The target is integrase.

Target sequence: MNLPELPGGHRWEITATKSYGYARVVAKIKKGWRTKSEGRSYPDIWGVEEATKRAVNQAHESFMFNPEQVQKRIDAFLDPQLDS

Starting minibinder: SEAEELLREFLSIFERAATMSPSEFKSEMQRVARRAERVAAKSPGSPSIRVTAKYTDPEDGKPFEVTFVLRGARRRQ

Predicted complex (target, then binder):
């Protein structure tokens, strides 16, 4: 399983929890102490690997639609040093 | 990459938790954590993944938690 690459300063944080009667995977994208996005899924429904893929995808999609990240993509598109 | 292999191993242990004794589960998670520390020491400056397992021992109800860091390929400096 490959995790999507993140802009500088950001990292993945994955927590798997198992207790009586439940299991859960939470994936977070963090920068410093801040959580930028979060996804979650349930191994009892999907199995651990698929639940993790779903949680990661949910967090990443939420991150990509974060207004701050949208603005960065717009700024990169408008970069005055475009040489292509 | 070694980080992705360790992540898969972590998830595999977690998936098999129901077929392990609590002692076996804790030992396997600690083994992966120690390996992850060795691999991380060889890959400074790479993007990192923080991984946490939270597990409730079904025999006595006591919590077990381990956190470790997985790192990607080494960056040239």
């Amino acid at each position: 399983m490959n995790l999507p690459e993140l802009p500088g300063g950001h990292r993945w944080e994955i927590t798997a929890t198992k207790s009586y009667g439940y299991a859960r995977v939470v994936a977070k994208i963090k920068k410093g102490w801040r959580t930028k996005s979060e996804g979650r899924s349930y191994p009892d429904i999907w199995g651990v690997e698929e639940a993790t893929k779903r949680a990661v995808n949910q967090a990443h999609e939420s991150f990509m639609f974060n207004p701050e990240q949208v603005q960065k993509r717009i700024d990169a598109f408008l970069d005055p040093q475009l040489d292509s | 990459s070694e980080a992705e292999e360790l992540l898969r191993e972590f998830l595999s242990i977690f998936e098999r938790a129901a077929t392990m004794s609590p002692s076996e589960f804790k030992s396997e998670m600690q083994r992966v954590a120690r390996r992850a520390e060795r691999v991380a020491a060889k890959s400074p400056g790479s993007p990192s993944i923080r991984v946490t397992a939270k597990y409730t021992d079904p025999e006595d109800g006591k919590p077990f938690e381990v956190t470790f860091v997985l790192r990607g390929a080494r960056r040239r400096q």

All structures and outcomes here are a structural model's predictions, plausible but untested by experiment.

## Variant 1

F14R replaces a first-helix ring that rests on target A16, T17, K18 and V48, and E59N changes a loop residue with no steady contact. The variant underperforms badly in silico, with no reliable pose. A charge may suit that largely nonpolar patch poorly, though neither mutation is tested alone.

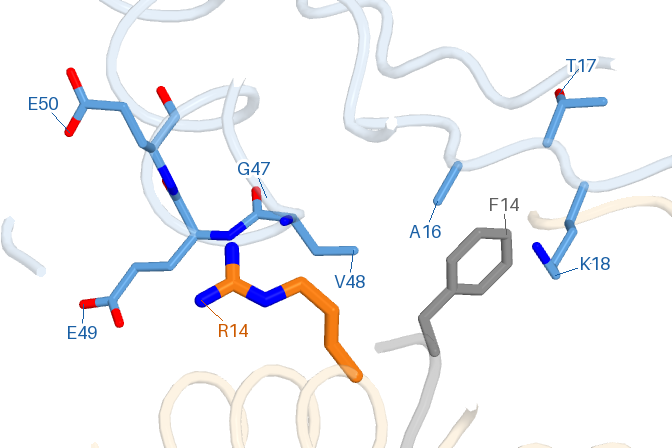
F14R overlaid on the earlier pose near target A16, K18 and V48, with the old side chain gray, the new one orange and target residues blue. These views use one predicted model apiece and draw its polar contacts as dashes; some don't hold up in repeat predictions, and the text doesn't count them.

## Variant 2

E4Y, F10M and F14Y alter helix residues touching target N2, A16 and the A16–K18 stretch, respectively, while Y55W enlarges a strand residue grazing target K18. In silico, the set falls far short of the starting design. The model cannot place it confidently, leaving the cause open.

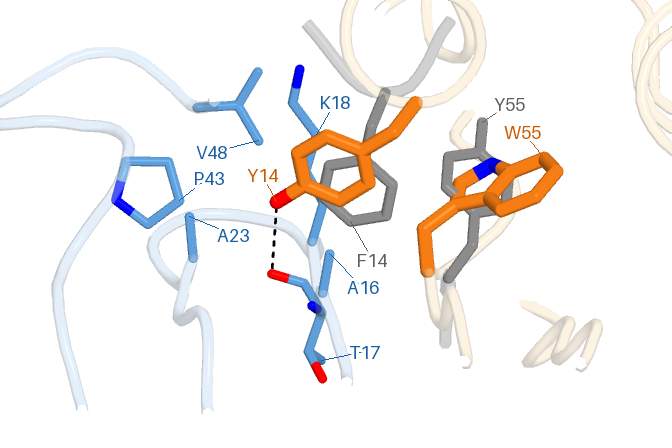
F14Y and Y55W with target A16, T17, K18 and V48.

## Variant 3

R50L removes a strand arginine that forms a salt bridge with target E13 but sits near the like-charged target R11. Performance in silico is about level, and the starting design stays. Leucine keeps the packing on target E13 and the backbone hydrogen bonds to W12 and I14, so the salt bridge appears dispensable.

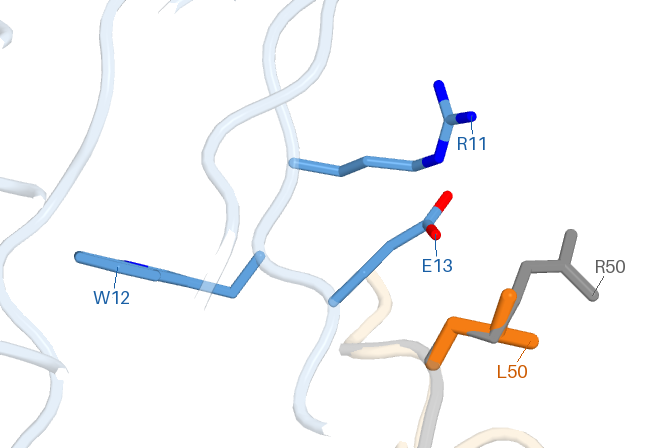
R50L beside target R11, W12 and E13.

## Variant 4

R50H comes with R8W, L11I and K54Y. Binder R8 skims target M1, L11 lies against target V48 and T52, and K54 covers target T15 and T17. The combination underperforms severely in silico, and without a dependable pose no single mutation can be blamed.

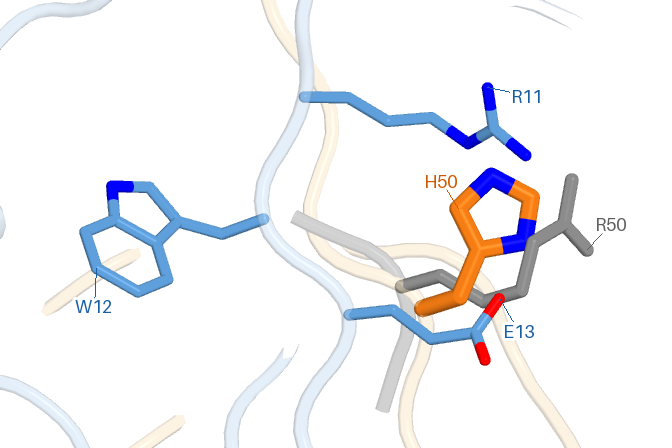
R50H beside target R11, W12 and E13.

## Variant 5

S48A removes a hydroxyl from a loop residue that only brushes target R11 and W12. It outperforms the starting design in silico and becomes the working design. Alanine touches the target just as lightly, so the contacts do not explain the gain.

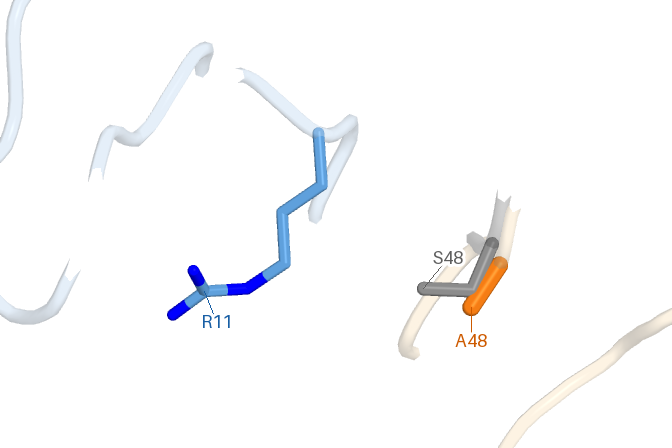
S48A near target R11.

## Variant 6

K54N shortens the lysine lying across target T15 and T17, and R74P removes a loop salt bridge to target E5. Together they underperform the working design in silico. N54 keeps its backbone bonds but no longer reaches target T15, P74 makes no steady contact, and binder L7 leaves target L3. Any of these losses could matter.

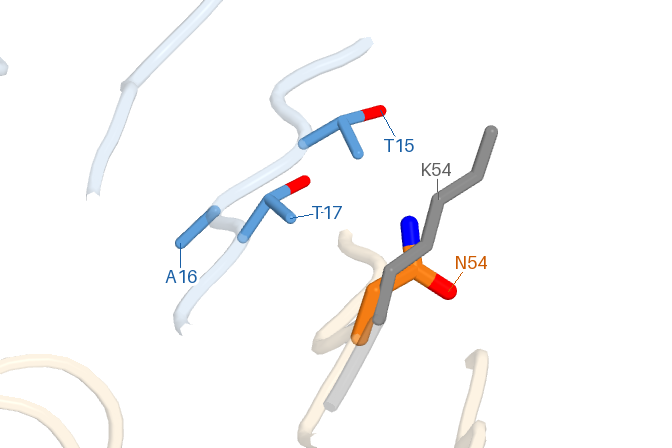
K54N over target T15, A16 and T17.

## Variant 7

L7A, F10H and A17S change helix residues that pack against target L3 and I14, A16, and K18, respectively, and K54R changes the strand lysine. The in silico result is far poorer, with no trustworthy pose. Thinning the helix's hydrophobic face is a plausible cause.

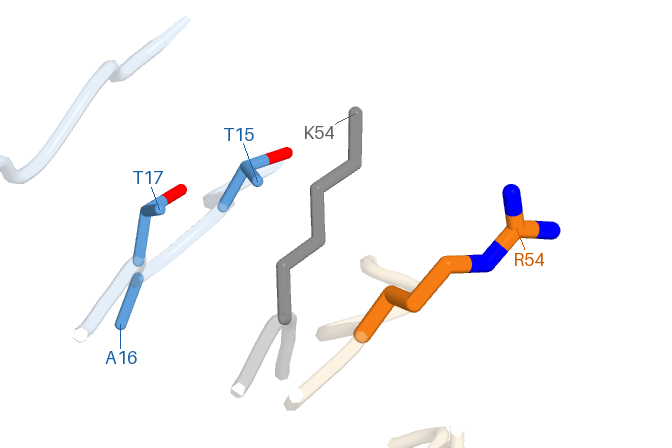
K54R overlaid on the earlier pose by target T15, A16 and T17.

## Variant 8

Q30R changes a second-helix residue with no steady contact, and R50I replaces the arginine by target R11 and E13. The pair outperforms the working design in silico and is carried forward.

I50 keeps the backbone bonds and the packing on target E13, while R30 makes no lasting contact. Binder A48 now packs on target R11 and bonds to the W12 backbone, and binder R71 pairs with target E5, although binder I49 leaves target W12. Isoleucine's β-branched shape favors strands and may steady this one, but Q30R could also contribute.

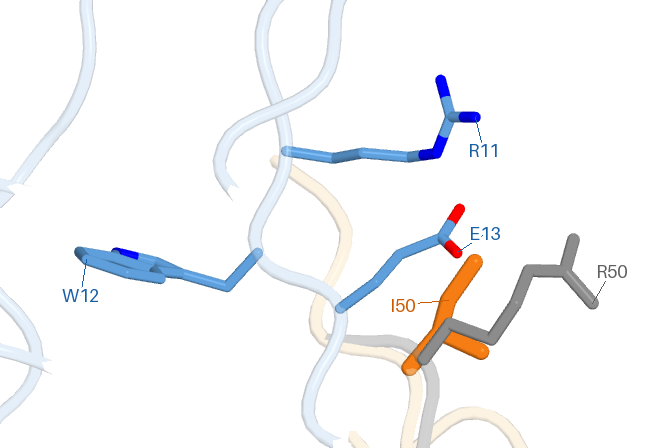
R50I beside target R11, W12 and E13.

## Variant 9

I49V trims a strand residue resting on target L3. T56A removes a side chain that hydrogen-bonds to target S19 and touches Y20. This variant underperforms in silico. V49 adds contact with target W12, but A56 loses the S19 bond and Y20 contact, and binder A48 and E4 lose backbone-directed bonds. The strand pairing may be fraying at both ends.

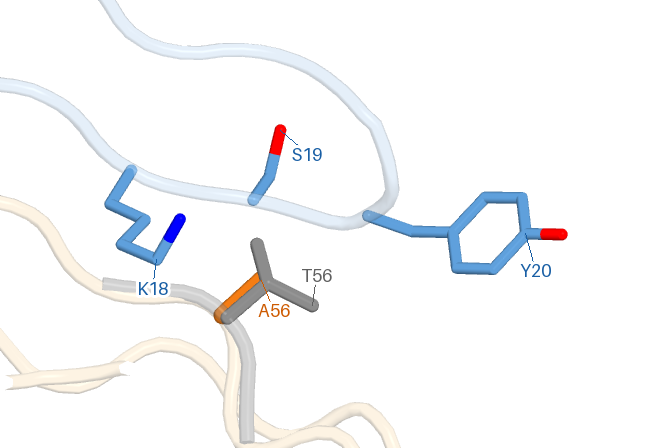
T56A with target K18, S19 and Y20.

## Variant 10

K54N returns alone, again replacing the lysine over target T15 and T17. It matches the working design in silico and is not adopted. The target T15 contact goes while the backbone bonds to A16 and K18 remain. This points to R74P as the likelier problem in variant 6, although the background has since changed.

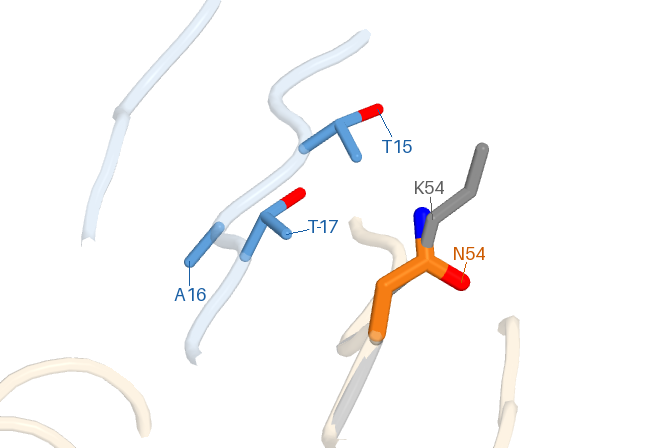
K54N over target T15, A16 and T17.

## Variant 11

E15Y replaces a helix glutamate that hydrogen-bonds to the backbone of target V48, and T56Y replaces the threonine bonded to target S19. The two underperform heavily in silico, and no convincing pose emerges. Bulky rings may fit these polar contact points poorly.

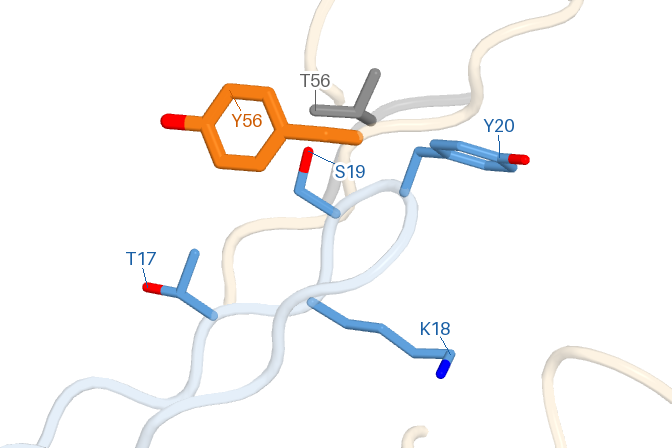
T56Y with target T17, K18, S19 and Y20.

## Variant 12

I50F and K54Y put rings on the strand, at positions facing target E13 and target T15 and T17. In silico, the variant underperforms. Both rings keep the old contacts, and F50 also reaches target R11. However, binder A48 loses its hold on target R11 and W12, and binder R71 leaves target E5, so the added bulk may displace neighbors.

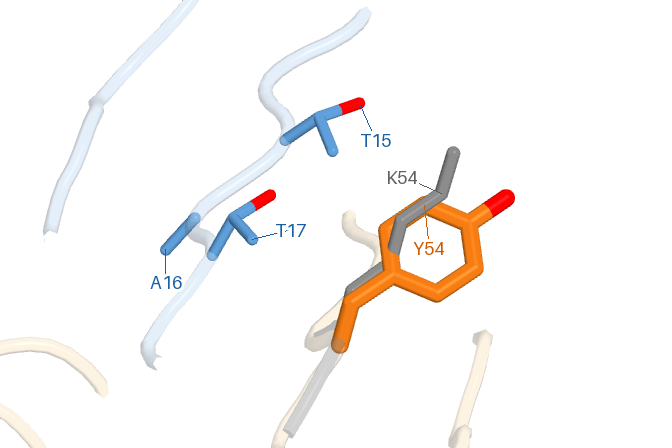
K54Y over target T15, A16 and T17.

## Variant 13

E4H, F10T, A48I and I49V alter residues touching target M1–L3, A16, R11 and W12, and L3, respectively. The working design outperforms this variant in silico. H4 retains only target N2, T10 no longer reaches target A16, I48 leaves target R11, and binder R71 loses its salt bridge. V49's added contact with target W12 apparently cannot compensate.

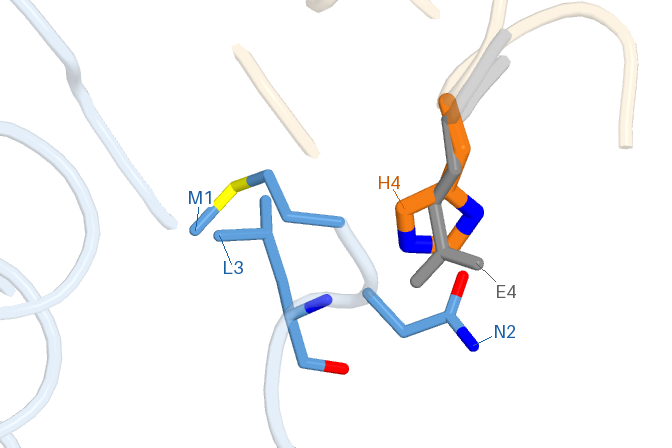
E4H by target M1, N2 and L3.

## Variant 14

F14H, A48R, K54A and G61K change residues next to target A16–K18 and V48, R11 and W12, T15 and T17, and (faintly) Y20, respectively. The variant underperforms by a wide margin in silico, and its pose is uncertain. A polar residue at binder position 14 or repulsion between R48 and target R11 might contribute.

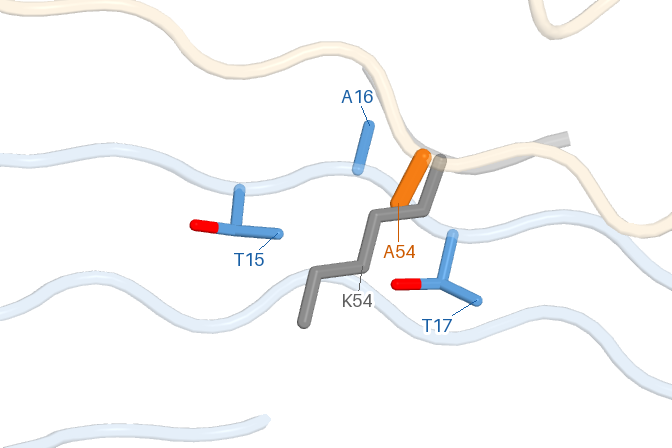
K54A over target T15, A16 and T17.

## Variant 15

F14M swaps the ring on target A16, T17, K18 and V48 for a flexible nonpolar chain. It performs on a par with the working design in silico and is not kept. Methionine holds all but the target V48 contact, suggesting that a ring is not required.

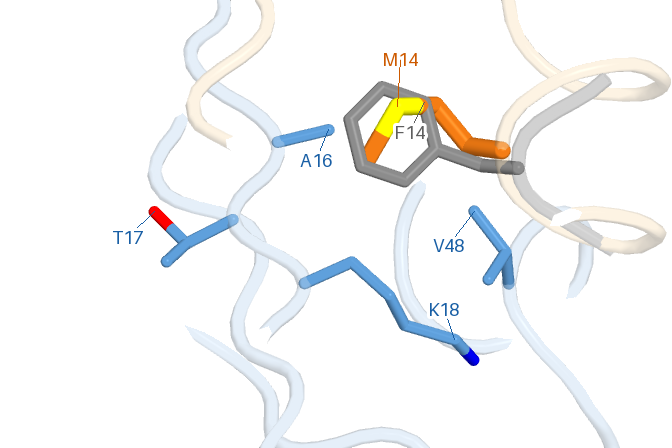
F14M with target A16, T17, K18 and V48.

## Variant 16

F14L alters the same helix position, A48S and I50E alter residues facing target R11–E13, and T56V removes the hydroxyl beside target S19. A steep drop follows in silico, with no credible pose. E50 would bring a like charge near target E13, but it is only one suspect.

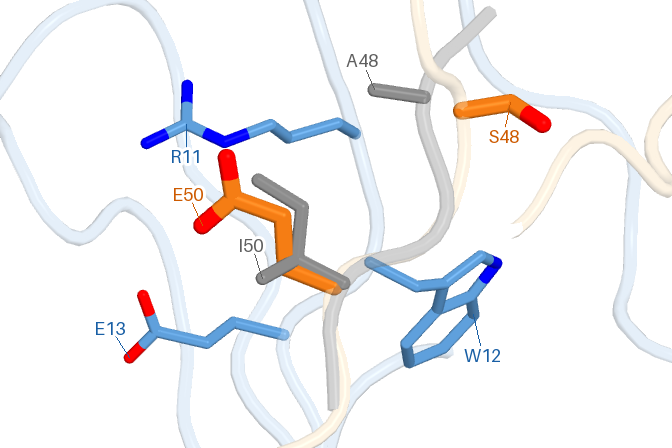
I50E and A48S beside target R11, W12 and E13.

## Variant 17

E4R reverses the charge of a residue that packs on target M1 and N2 and bonds to the L3 backbone. E15Y again replaces the glutamate bonded to target V48. The pair underperforms sharply in silico.

R4 keeps only a hydrogen bond to target N2, and Y15 packs on target P43 and V48 without the backbone bond. Binder L7, F14 and A48 also lose contacts, suggesting a shift in how the binder sits. Both E15Y variants fare very poorly, though each carries another mutation.

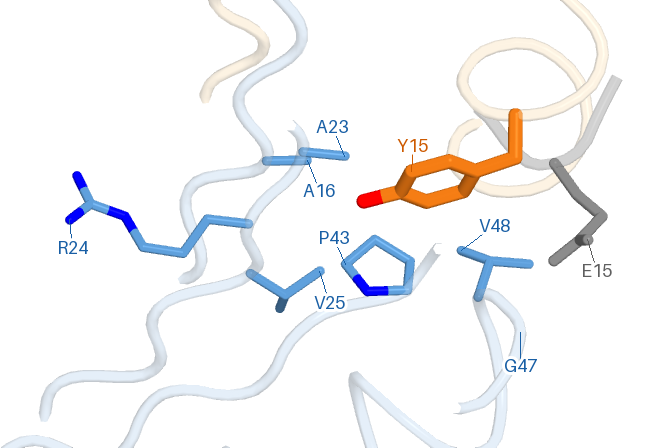
E15Y among target A23, P43, G47 and V48.

## Variant 18

L7I and F14R change helix residues on target L3 and I14 and on the A16–K18 stretch. I50M and A53L change strand residues that touch target E13 and skim A16. In silico, the variant greatly underperforms and cannot be placed reliably. As in variant 1, arginine at binder position 14 is a possible cause.

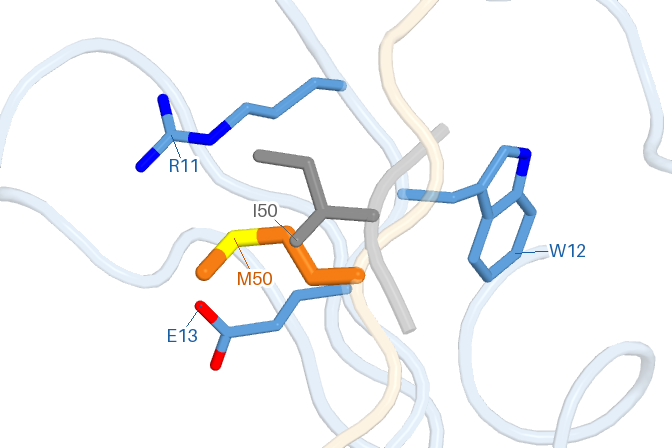
I50M beside target R11, W12 and E13.

## Variant 19

E2R, R8S, F14M and A18D all lie in the first helix. Binder E2 and A18 have no steady contact, R8 grazes target M1, and F14 rests on target A16–K18 and V48. The set outperforms the working design in silico and replaces it.

D18 forms a salt bridge with target K18, M14's backbone bonds to that same lysine, and S8 bonds to the target M1 backbone. R2 makes no stable contact, and binder R75 packs on target E5. The new polar links probably outweigh contacts lost at binder E4, A48 and M14. F14M alone was neutral, but the credit cannot be divided further.

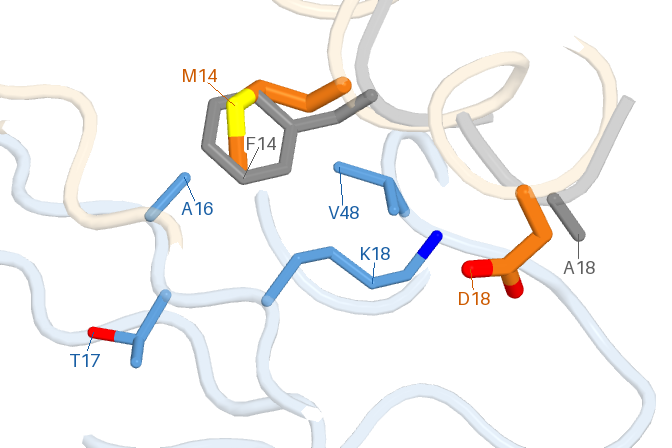
F14M and A18D with target A16, T17, K18 and V48.

## What the predictions favor

Variant 19 is the best overall. With E2R, R8S, F14M, A18D, Q30R, S48A and R50I, it far outperforms the starting design in silico and has a confidently predicted interface.

Final sequence: SRAEELLSEFLSIMERADTMSPSEFKSEMRRVARRAERVAAKSPGSPAIIVTAKYTDPEDGKPFEVTFVLRGARRRQ

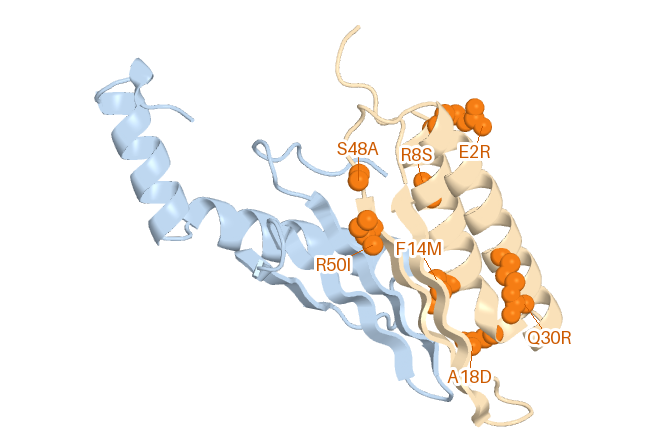
The final complex, with the target pale blue, the binder pale orange and side chains that differ from the start as orange spheres.

The predictions favor a binder strand that pairs with target W12–K18 through the backbones of I50, T52, K54 and T56. Position 50 does well with isoleucine and needs no salt bridge, 54 tolerates asparagine, and 56 appears to prefer threonine's hydroxyl for target S19. Alanine is favored over serine at binder position 48.

Alongside, the first helix offers nonpolar side chains: L7 to target L3 and I14, F10 to target A16, L11 to target T52, and phenylalanine or methionine at 14 to target A16–K18. Polar links surround them, with binder E4 and S8 at the target's N-terminus, E15 on the target V48 backbone, D18 against target K18, and a tail arginine against target E5.

The predictions argue against polar or positively charged residues at binder position 14, shrinking L7 or F10, and bulky rings at 15 or along the pairing strand. These warnings are tentative, since each comes from variants with several mutations.